Designing a minibinder for SepF

The target is cell division protein SepF from the TACK group.

Target sequence: MKASPLNELSDVDYVKEEVSTGNIVILKITPLARKSFDDTKKAIHELSEFVAGIDGDIARLGEERIVVAPSGVKIWREKAGRGSG

Starting binder: DEDYESVDLYMSKEIYKENKDNIFKKSSKGGKIKEIKKKDKTYIFIILSDKDKDYYPIIFPETKDKVTIRLFVPKSPKTYKKIYKKFKKFVKEQ

The predicted pose of the binder on its target:
């Protein structure tokens, strides 16, 4: 399991490589999102296609992060309580 | 901020065994792993990186048929001691 920042669109290649070896990657998307909304969308789309191809998963973890899961690992977001609770 | 954000990762025991070394070994290159065993359950606390003070406590709840890993991230920077104290309290309450 590894935490990594997404600083540039090309960082997706590193994330794919780590996930291909069976790592769970927690990716902080905020650095790229501040620079380019379009590149952030491209990065997430590429990772989504990648995990679909390996039977992995991808999900948001809060406002600043996504989780990229390897083959055979599924992500379920817990229903954290309703807003005013 | 006090709140944490979390996701649950689910895998079979077979997939967990195949990935266990990758999940925990690479964390120890950039962080630390602590375990608490209570009533036949193992609760694992992992620190992935200290650079951005991103501490990811992982809780292994019941694993009879599946392995569940819950990842937490604090909404604001927190110290190792504060996060680990919260993890120990959580385990104590189980």
């Amino acid at each position: 399991m590894k935490a990594s920042p997404l600083n540039e669109l090309s960082d997706v290649d590193y994330v794919k490589e780590e996930v291909s070896t069976g790592n769970i990657v927690i990716l902080k998307i905020t650095p790229l999102a501040r620079k380019s909304f379009d590149d952030t969308k491209k990065a997430i789309h590429e990772l989504s296609e990648f995990v679909a191809g390996i039977d992995g998963d991808i999900a948001r973890l809060g406002e600043e992060r996504i989780v990229v899961a390897p083959s055979g690992v599924k992500i379920w977001r817990e229903k954290a309580g309703r807003g005013s609770g | 901020d006090e709140d944490y954000e979390s996701v649950d990762l689910y895998m079979s025991k077979e997939i967990y065994k195949e990935n266990k070394d990758n999940i925990f070994k690479k964390s120890s290159k950039g962080g630390k792993i602590k375990e608490i065993k209570k009533k036949d359950k193992t609760y694992i606390f992992i620190i992935l990186s200290d650079k951005d003070k991103d501490y990811y406590p992982i809780i292994f709840p019941e694993t009879k048929d599946k392995v569940t890993i819950r990842l937490f991230v604090p909404k604001s920077p927190k110290t190792y001691k504060k996060i680990y104290k919260k993890f120990k309290k959580f385990v104590k309450e189980q």

All structures here are modelled, and every effect on binding is a prediction rather than a measurement.

Q: The first trial swaps binder tyrosine 56 to glutamate and arginine 70 to tyrosine. Against the starting design, our initial reference, is that a gain, a loss or neutral?

A: A large predicted loss. In the binder's fourth strand, Tyr56 rests on target Ala3 and Ile26 and hydrogen-bonds to Arg65. In the fifth, Arg70 forms a salt bridge with target Glu78. The variant has no reliable pose, and losing either the ring or the charge pair could be why.

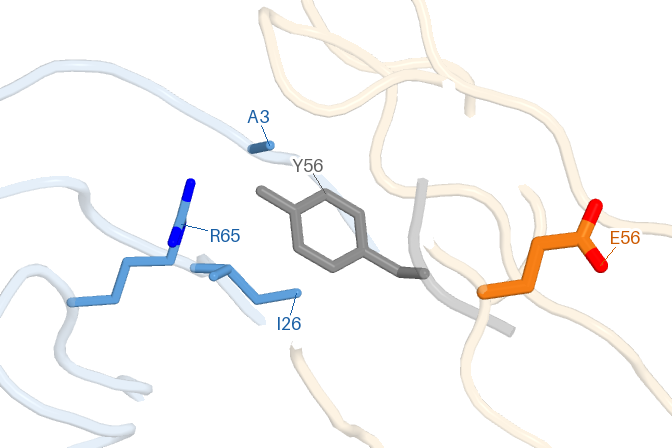
Tyrosine 56 to glutamate near target Ala3, Ile26 and Arg65, with the old side chain gray, the new one orange and the target blue. Here and below, any dashes link polar atoms that lie close in one sampled model; the description keeps to bonds found in a majority of the models.

Q: How would you characterise binding after isoleucine 23 to valine and leucine 71 to glutamine?

A: Impaired, by prediction. Binder Ile23, in the first helix, bonds to target Met1 through the backbone, as valine could too. Binder Leu71, in the fifth strand, lies against target Met1, Ile26 and Val67. No dependable pose emerges, but a polar amide on that hydrophobic patch is the likelier problem.

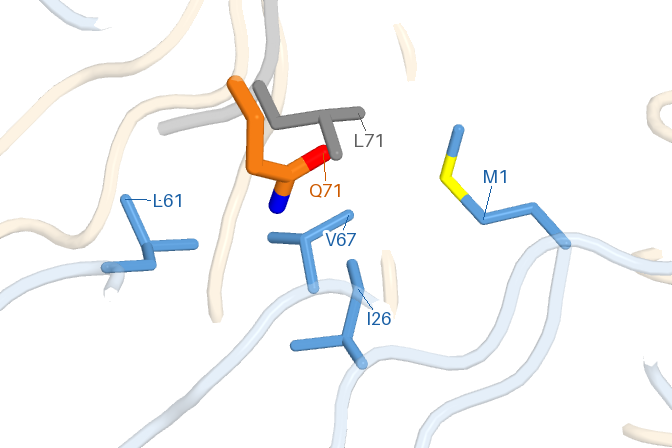
Leucine 71 to glutamine, with target Met1, Ile26, Leu61 and Val67.

Q: Glutamate 5 to lysine with isoleucine 15 to methionine: keep or toss?

A: Toss; modelled binding worsens. Binder position 5, in the first strand, touches target Gly62 with either charge. In the first helix, Met15 keeps isoleucine's contact with target Gly72 and adds Pro70 and Val73, while binder Asn19 gains hydrogen bonds to the target backbone. These added contacts leave the loss unexplained.

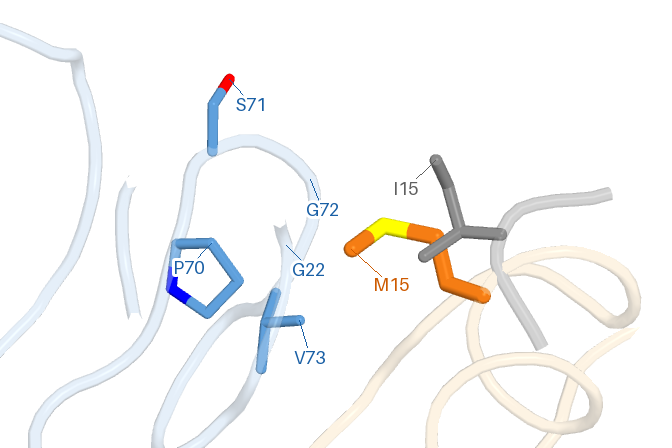
Isoleucine 15 to methionine near target Pro70, Gly72 and Val73, with the old binder overlaid on the new pose.

Q: Would you expect aspartate 8 to serine and serine 27 to alanine to help the binder engage?

A: No, predicted engagement is about the same, so the reference stays. Binder Ser8, in the first strand, keeps the backbone bond to target Trp76 and replaces a like-charge encounter with target Glu78 with a hydrogen bond. In a binder loop, Ala27 loses serine's bond to the backbone of target Met1. The effects may cancel, or both may be minor.

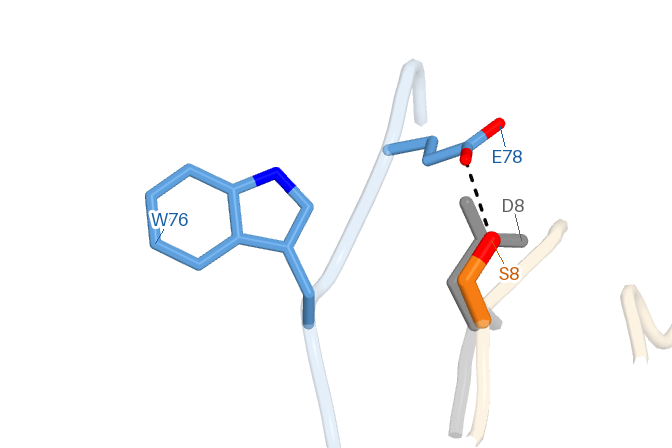
Aspartate 8 to serine, with target Trp76 and Glu78.

Q: Do aspartate 8 to asparagine and isoleucine 15 to alanine compromise binding relative to the reference?

A: Yes, they are predicted to, and the pose becomes uncertain. Asparagine removes the binder's negative charge near target Glu78, which seems harmless in itself. Alanine leaves little side chain to meet target Gly72 and may be the costlier swap, though the trial cannot separate them.

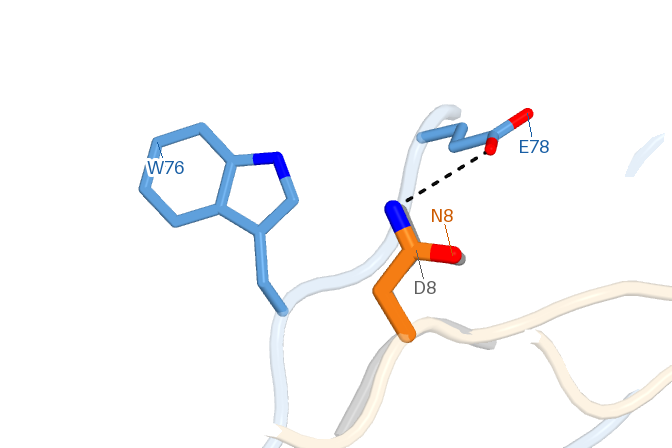
Aspartate 8 to asparagine, with target Trp76 and Glu78.

Q: Is the binder worse than the reference after isoleucine 23 to phenylalanine and lysine 26 to aspartate?

A: No, it is predicted to bind better and becomes the reference. Binder Phe23 retains the backbone bond to target Met1, and its larger hydrophobic side chain reaches target Ile24. In the following loop, binder Lys26 only grazed Met1, whereas Asp26 meets target Lys2 and hydrogen-bonds to Asn23, despite the like charge of nearby Glu18. Binder Asn19 and Ile69 also gain contacts. Either swap could drive the improvement.

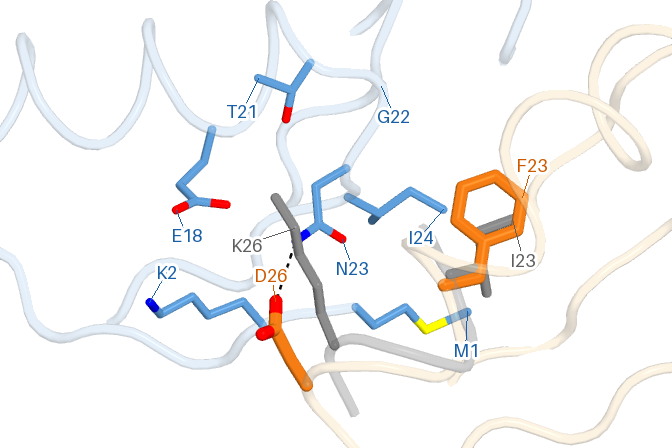
Lysine 26 to aspartate and isoleucine 23 to phenylalanine, with target Met1, Lys2, Glu18, Asn23 and Ile24.

Q: Gain, loss or neutral for leucine 9 to tryptophan with tyrosine 55 to glutamine?

A: A large loss in computed binding. Binder Leu9, in the first strand, sits among target Ile24, Val73 and Ile75. Tryptophan adds Val67, but binder Val7 loses target Ile75 and Arg77, suggesting that the bulky ring disturbs the strand. Binder position 55, in the fourth strand, has no stable contact before or after, though it may still matter.

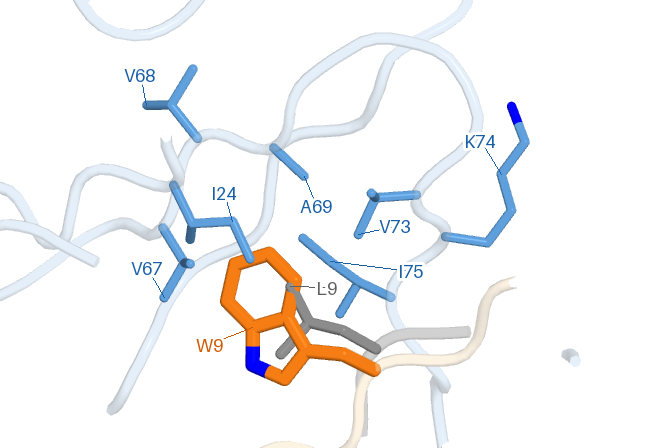
Leucine 9 to tryptophan among target Ile24, Val67, Val73 and Ile75.

Q: What is the binding outcome of leucine 9 to glutamate and leucine 48 to tyrosine?

A: Severely impaired binding is predicted, with no trustworthy pose. Glutamate would put a charge into the hydrophobic site that binder Leu9 fills, which is usually costly. Binder Leu48, in the third strand, touches target Met1, and tyrosine might crowd it.

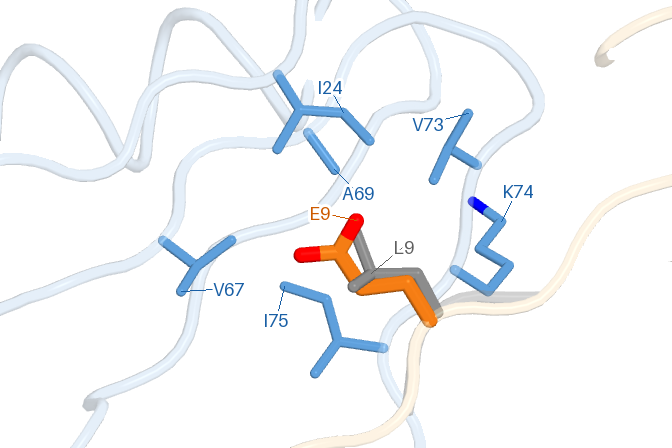
Leucine 9 to glutamate among target Ile24, Val73 and Ile75.

Q: Keep or toss lysine 53 to glutamate with valine 73 to leucine?

A: Either; predicted binding is much the same, and the reference stands. Binder Glu53, in a loop, makes salt bridges to target Lys28 and Arg65 where lysine had no lasting contact. However, binder Asp52 loses its own bridge to Lys28, perhaps offsetting the benefit. In the fifth strand, binder Leu73 touches target Leu61 and Arg65 just as valine did, while binder Leu71 trades target Leu61 for Met1.

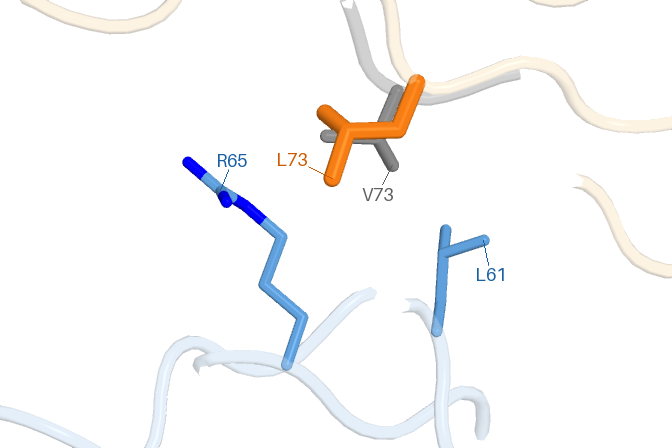
Valine 73 to leucine, with target Leu61 and Arg65.

Q: Should glutamate 5 to tyrosine and tyrosine 10 to glutamate help engagement?

A: Yes, they are predicted to help, and both enter the reference. Binder Tyr5 still touches target Gly62, where a flat ring may suit the exposed backbone. Further along the first strand, binder Glu10 keeps the backbone bond to target Lys74 but loses tyrosine's packing against Trp76 in this model. Its charge could complement Lys74, but no salt bridge appears, and the contacts do not explain the gain.

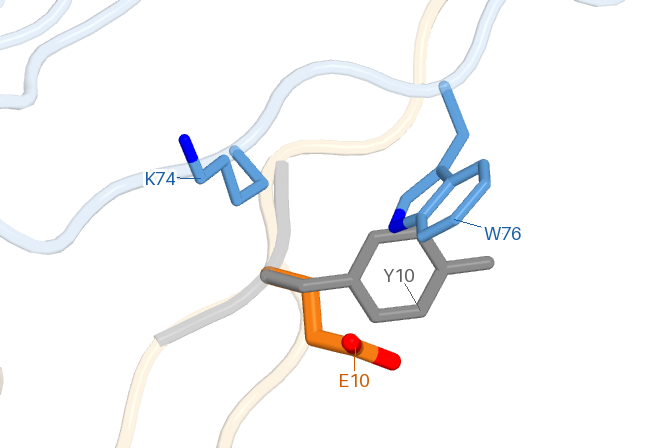
Tyrosine 10 to glutamate, with target Lys74 and Trp76.

Q: Is binding compromised by phenylalanine 23 to methionine with leucine 71 to glutamine?

A: Yes, according to the prediction. Binder Met23 touches target Met1 but loses the backbone bond to it and the contact with target Ile24. Binder Gln71 merely brushes the hydrophobic patch that leucine covered. Nearby contacts shift too, with binder Leu48 leaving Met1. Gln71 has now lost with two different swaps at position 23, which suggests that polarity is unwelcome at 71.

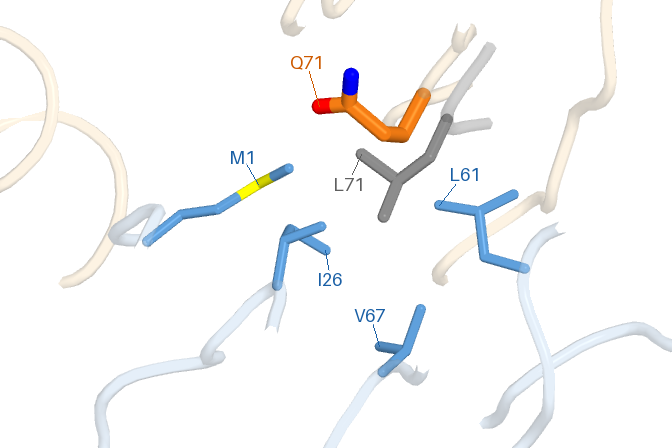
Leucine 71 to glutamine beside target Met1, Ile26, Leu61 and Val67.

Q: Do isoleucine 15 to threonine and lysine 38 to histidine make a worse binder than the reference?

A: No, modelled binding is better, and this becomes the reference. Binder Thr15 touches target Gly72 as isoleucine did. Threonine keeps the branched shape while being smaller and more polar, which may suit that target loop. Binder position 38, in the second strand, has no consistent target contact either way. The contacts do not reveal which swap helps.

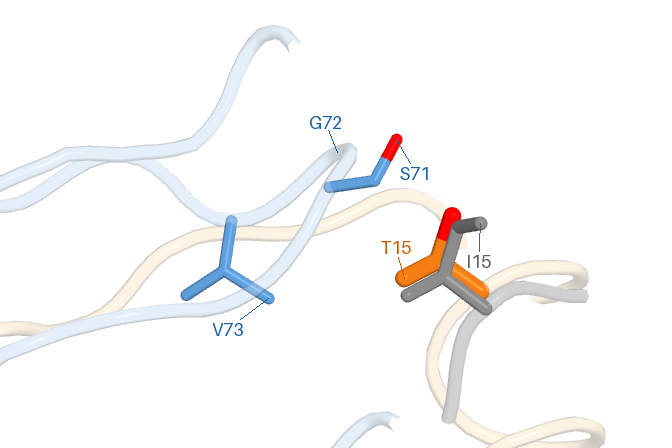
Isoleucine 15 to threonine, with target Ser71, Gly72 and Val73.

Q: Would you label lysine 75 to glutamate with lysine 86 to leucine a gain, a loss or neutral?

A: A predicted loss. Neither binder position, 75 in a loop or 86 in the second helix, holds a target contact before or after. Binder Tyr4 newly touches target Gly81, which does not explain the decline. Removing two positive charges might affect the binder's own fold.

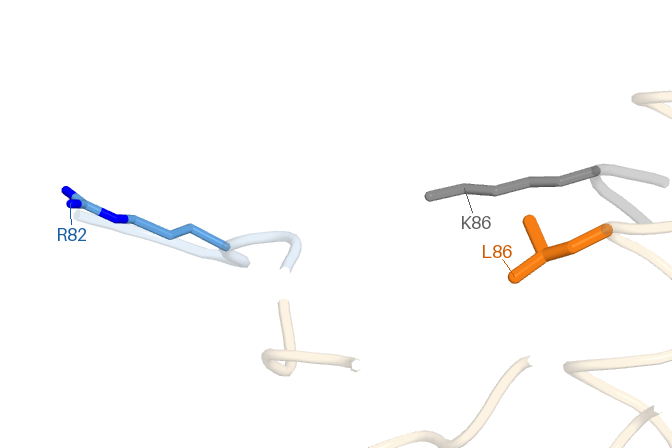
Lysine 86 to leucine, with target Arg82.

Q: How does binding fare with leucine 9 to isoleucine and leucine 71 to phenylalanine?

A: It is predicted to be much weaker. Binder Ile9 keeps target Ile24 but loses Val73 and Ile75, so shape seems to matter as well as hydrophobicity. Binder Leu71 touches target Ile26 and Leu61 in this reference. Phenylalanine gives up Leu61 and adds Met1, Ile24 and Val67, yet that broader reach does not rescue the pair.

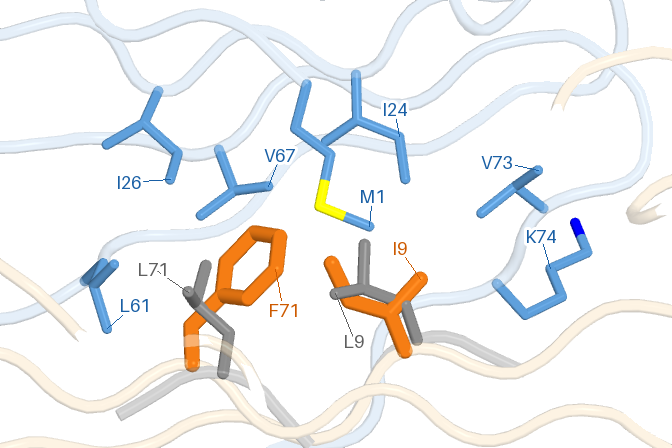
Leucine 9 to isoleucine and leucine 71 to phenylalanine, with target Met1, Ile24, Ile26, Leu61, Val67 and Val73.

Q: Asparagine 19 to tyrosine with leucine 71 to isoleucine: keep or toss?

A: Toss; computed binding falls sharply. Binder Tyr19, in the first helix, keeps asparagine's contact with target Gly22 and adds Pro70. Binder Ile71 keeps target Ile26 but exchanges Leu61 for Met1. Isoleucine branches closer to the backbone than leucine and may fit this patch poorly.

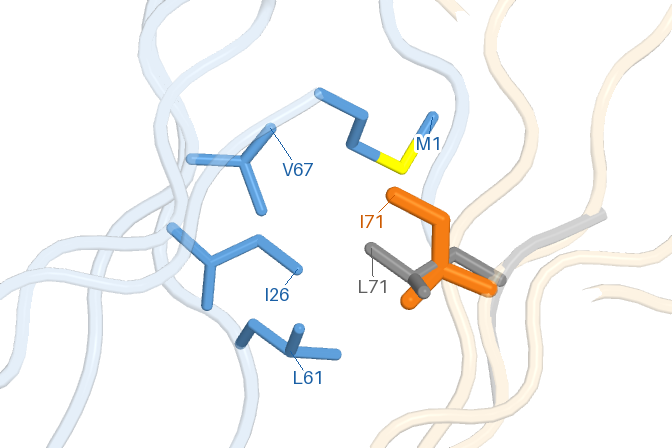
Leucine 71 to isoleucine, with target Met1, Ile26, Leu61 and Val67.

Q: Would you expect leucine 71 to isoleucine with lysine 75 to glutamate to help engagement?

A: No, the pair is predicted to hinder it greatly. Binder Ile71 retains only target Ile26, again losing Leu61, and binder position 75 still has no stable contact. Two large losses now share Ile71, making it the main suspect, although Glu75 also appeared in an earlier losing pair.

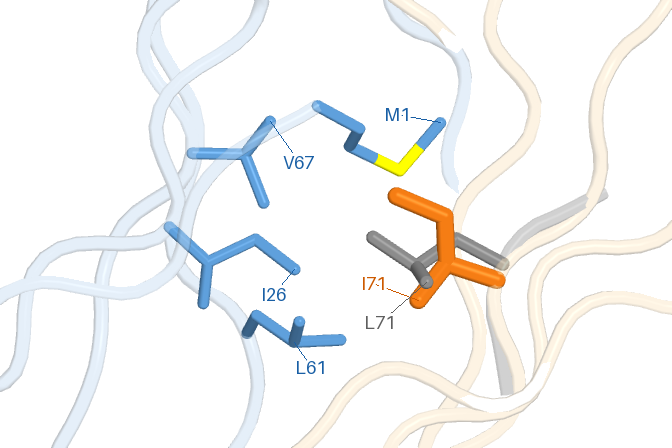
Leucine 71 to isoleucine beside target Met1, Ile26, Leu61 and Val67.

Q: Do tyrosine 55 to phenylalanine and phenylalanine 90 to tyrosine compromise binding?

A: Yes, predicted binding declines. In this reference, binder Tyr55 lies against target Ala3, Ile26 and Arg65 and hydrogen-bonds to Arg65. Phe55 holds none of these, suggesting that the hydroxyl anchors the ring. A new hydrogen bond from binder Glu10 to target Trp76 does not compensate. Binder position 90, in the second helix, has no steady contact either way, but could act through the fold.

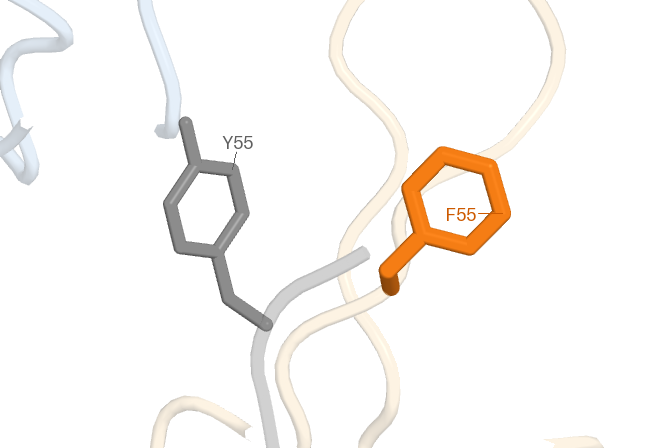
Tyrosine 55 to phenylalanine, with the old binder overlaid on the new pose and no target residue near enough to draw.

The best design carries glutamate 5 to tyrosine, tyrosine 10 to glutamate, isoleucine 15 to threonine, isoleucine 23 to phenylalanine, lysine 26 to aspartate and lysine 38 to histidine. It is predicted to bind far better than the start, with a confidently modelled interface.

Final binder: DEDYYSVDLEMSKETYKENKDNFFKDSSKGGKIKEIKHKDKTYIFIILSDKDKDYYPIIFPETKDKVTIRLFVPKSPKTYKKIYKKFKKFVKEQ

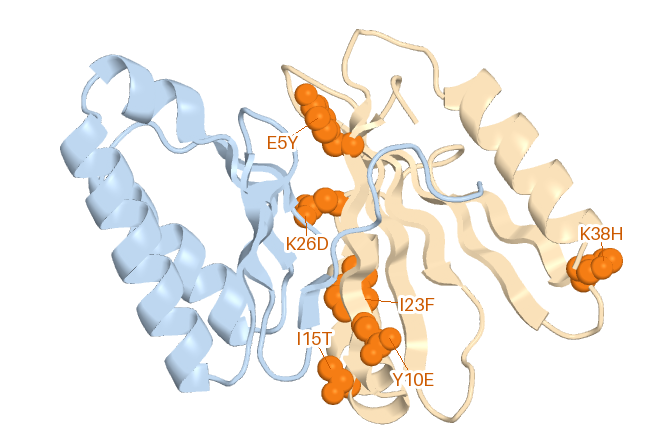
The final complex, with the target pale blue, the binder pale orange and the changed side chains as orange spheres.

Q: What does this target want from a binder?

A: The predictions favor a strand that pairs with target Lys74 and Trp76 through the backbone of binder positions 10 and 8, with hydrophobic support from Val7, Leu9 and Met11. They favor leucine at binder 9, against target Ile24, Val73 and Ile75, and at binder 71, against target Ile26 and Leu61. Every pair that replaced either leucine fared worse, whether with a polar, bulkier or differently branched side chain.

Around that core, they favor binder Phe23 against target Met1 and Ile24, a compact Thr15 at target Gly72, Tyr5 at target Gly62, and Tyr55 with its hydroxyl available to target Arg65. Salt bridges from binder Lys25 to target Glu18 and binder Asp52 to target Lys28 complete the modelled interface.

Because the swaps came in pairs, each single preference is an inference. The predictions argue against disturbing the two leucines, dropping the Tyr55 hydroxyl, or assuming that extra contacts alone make a better design.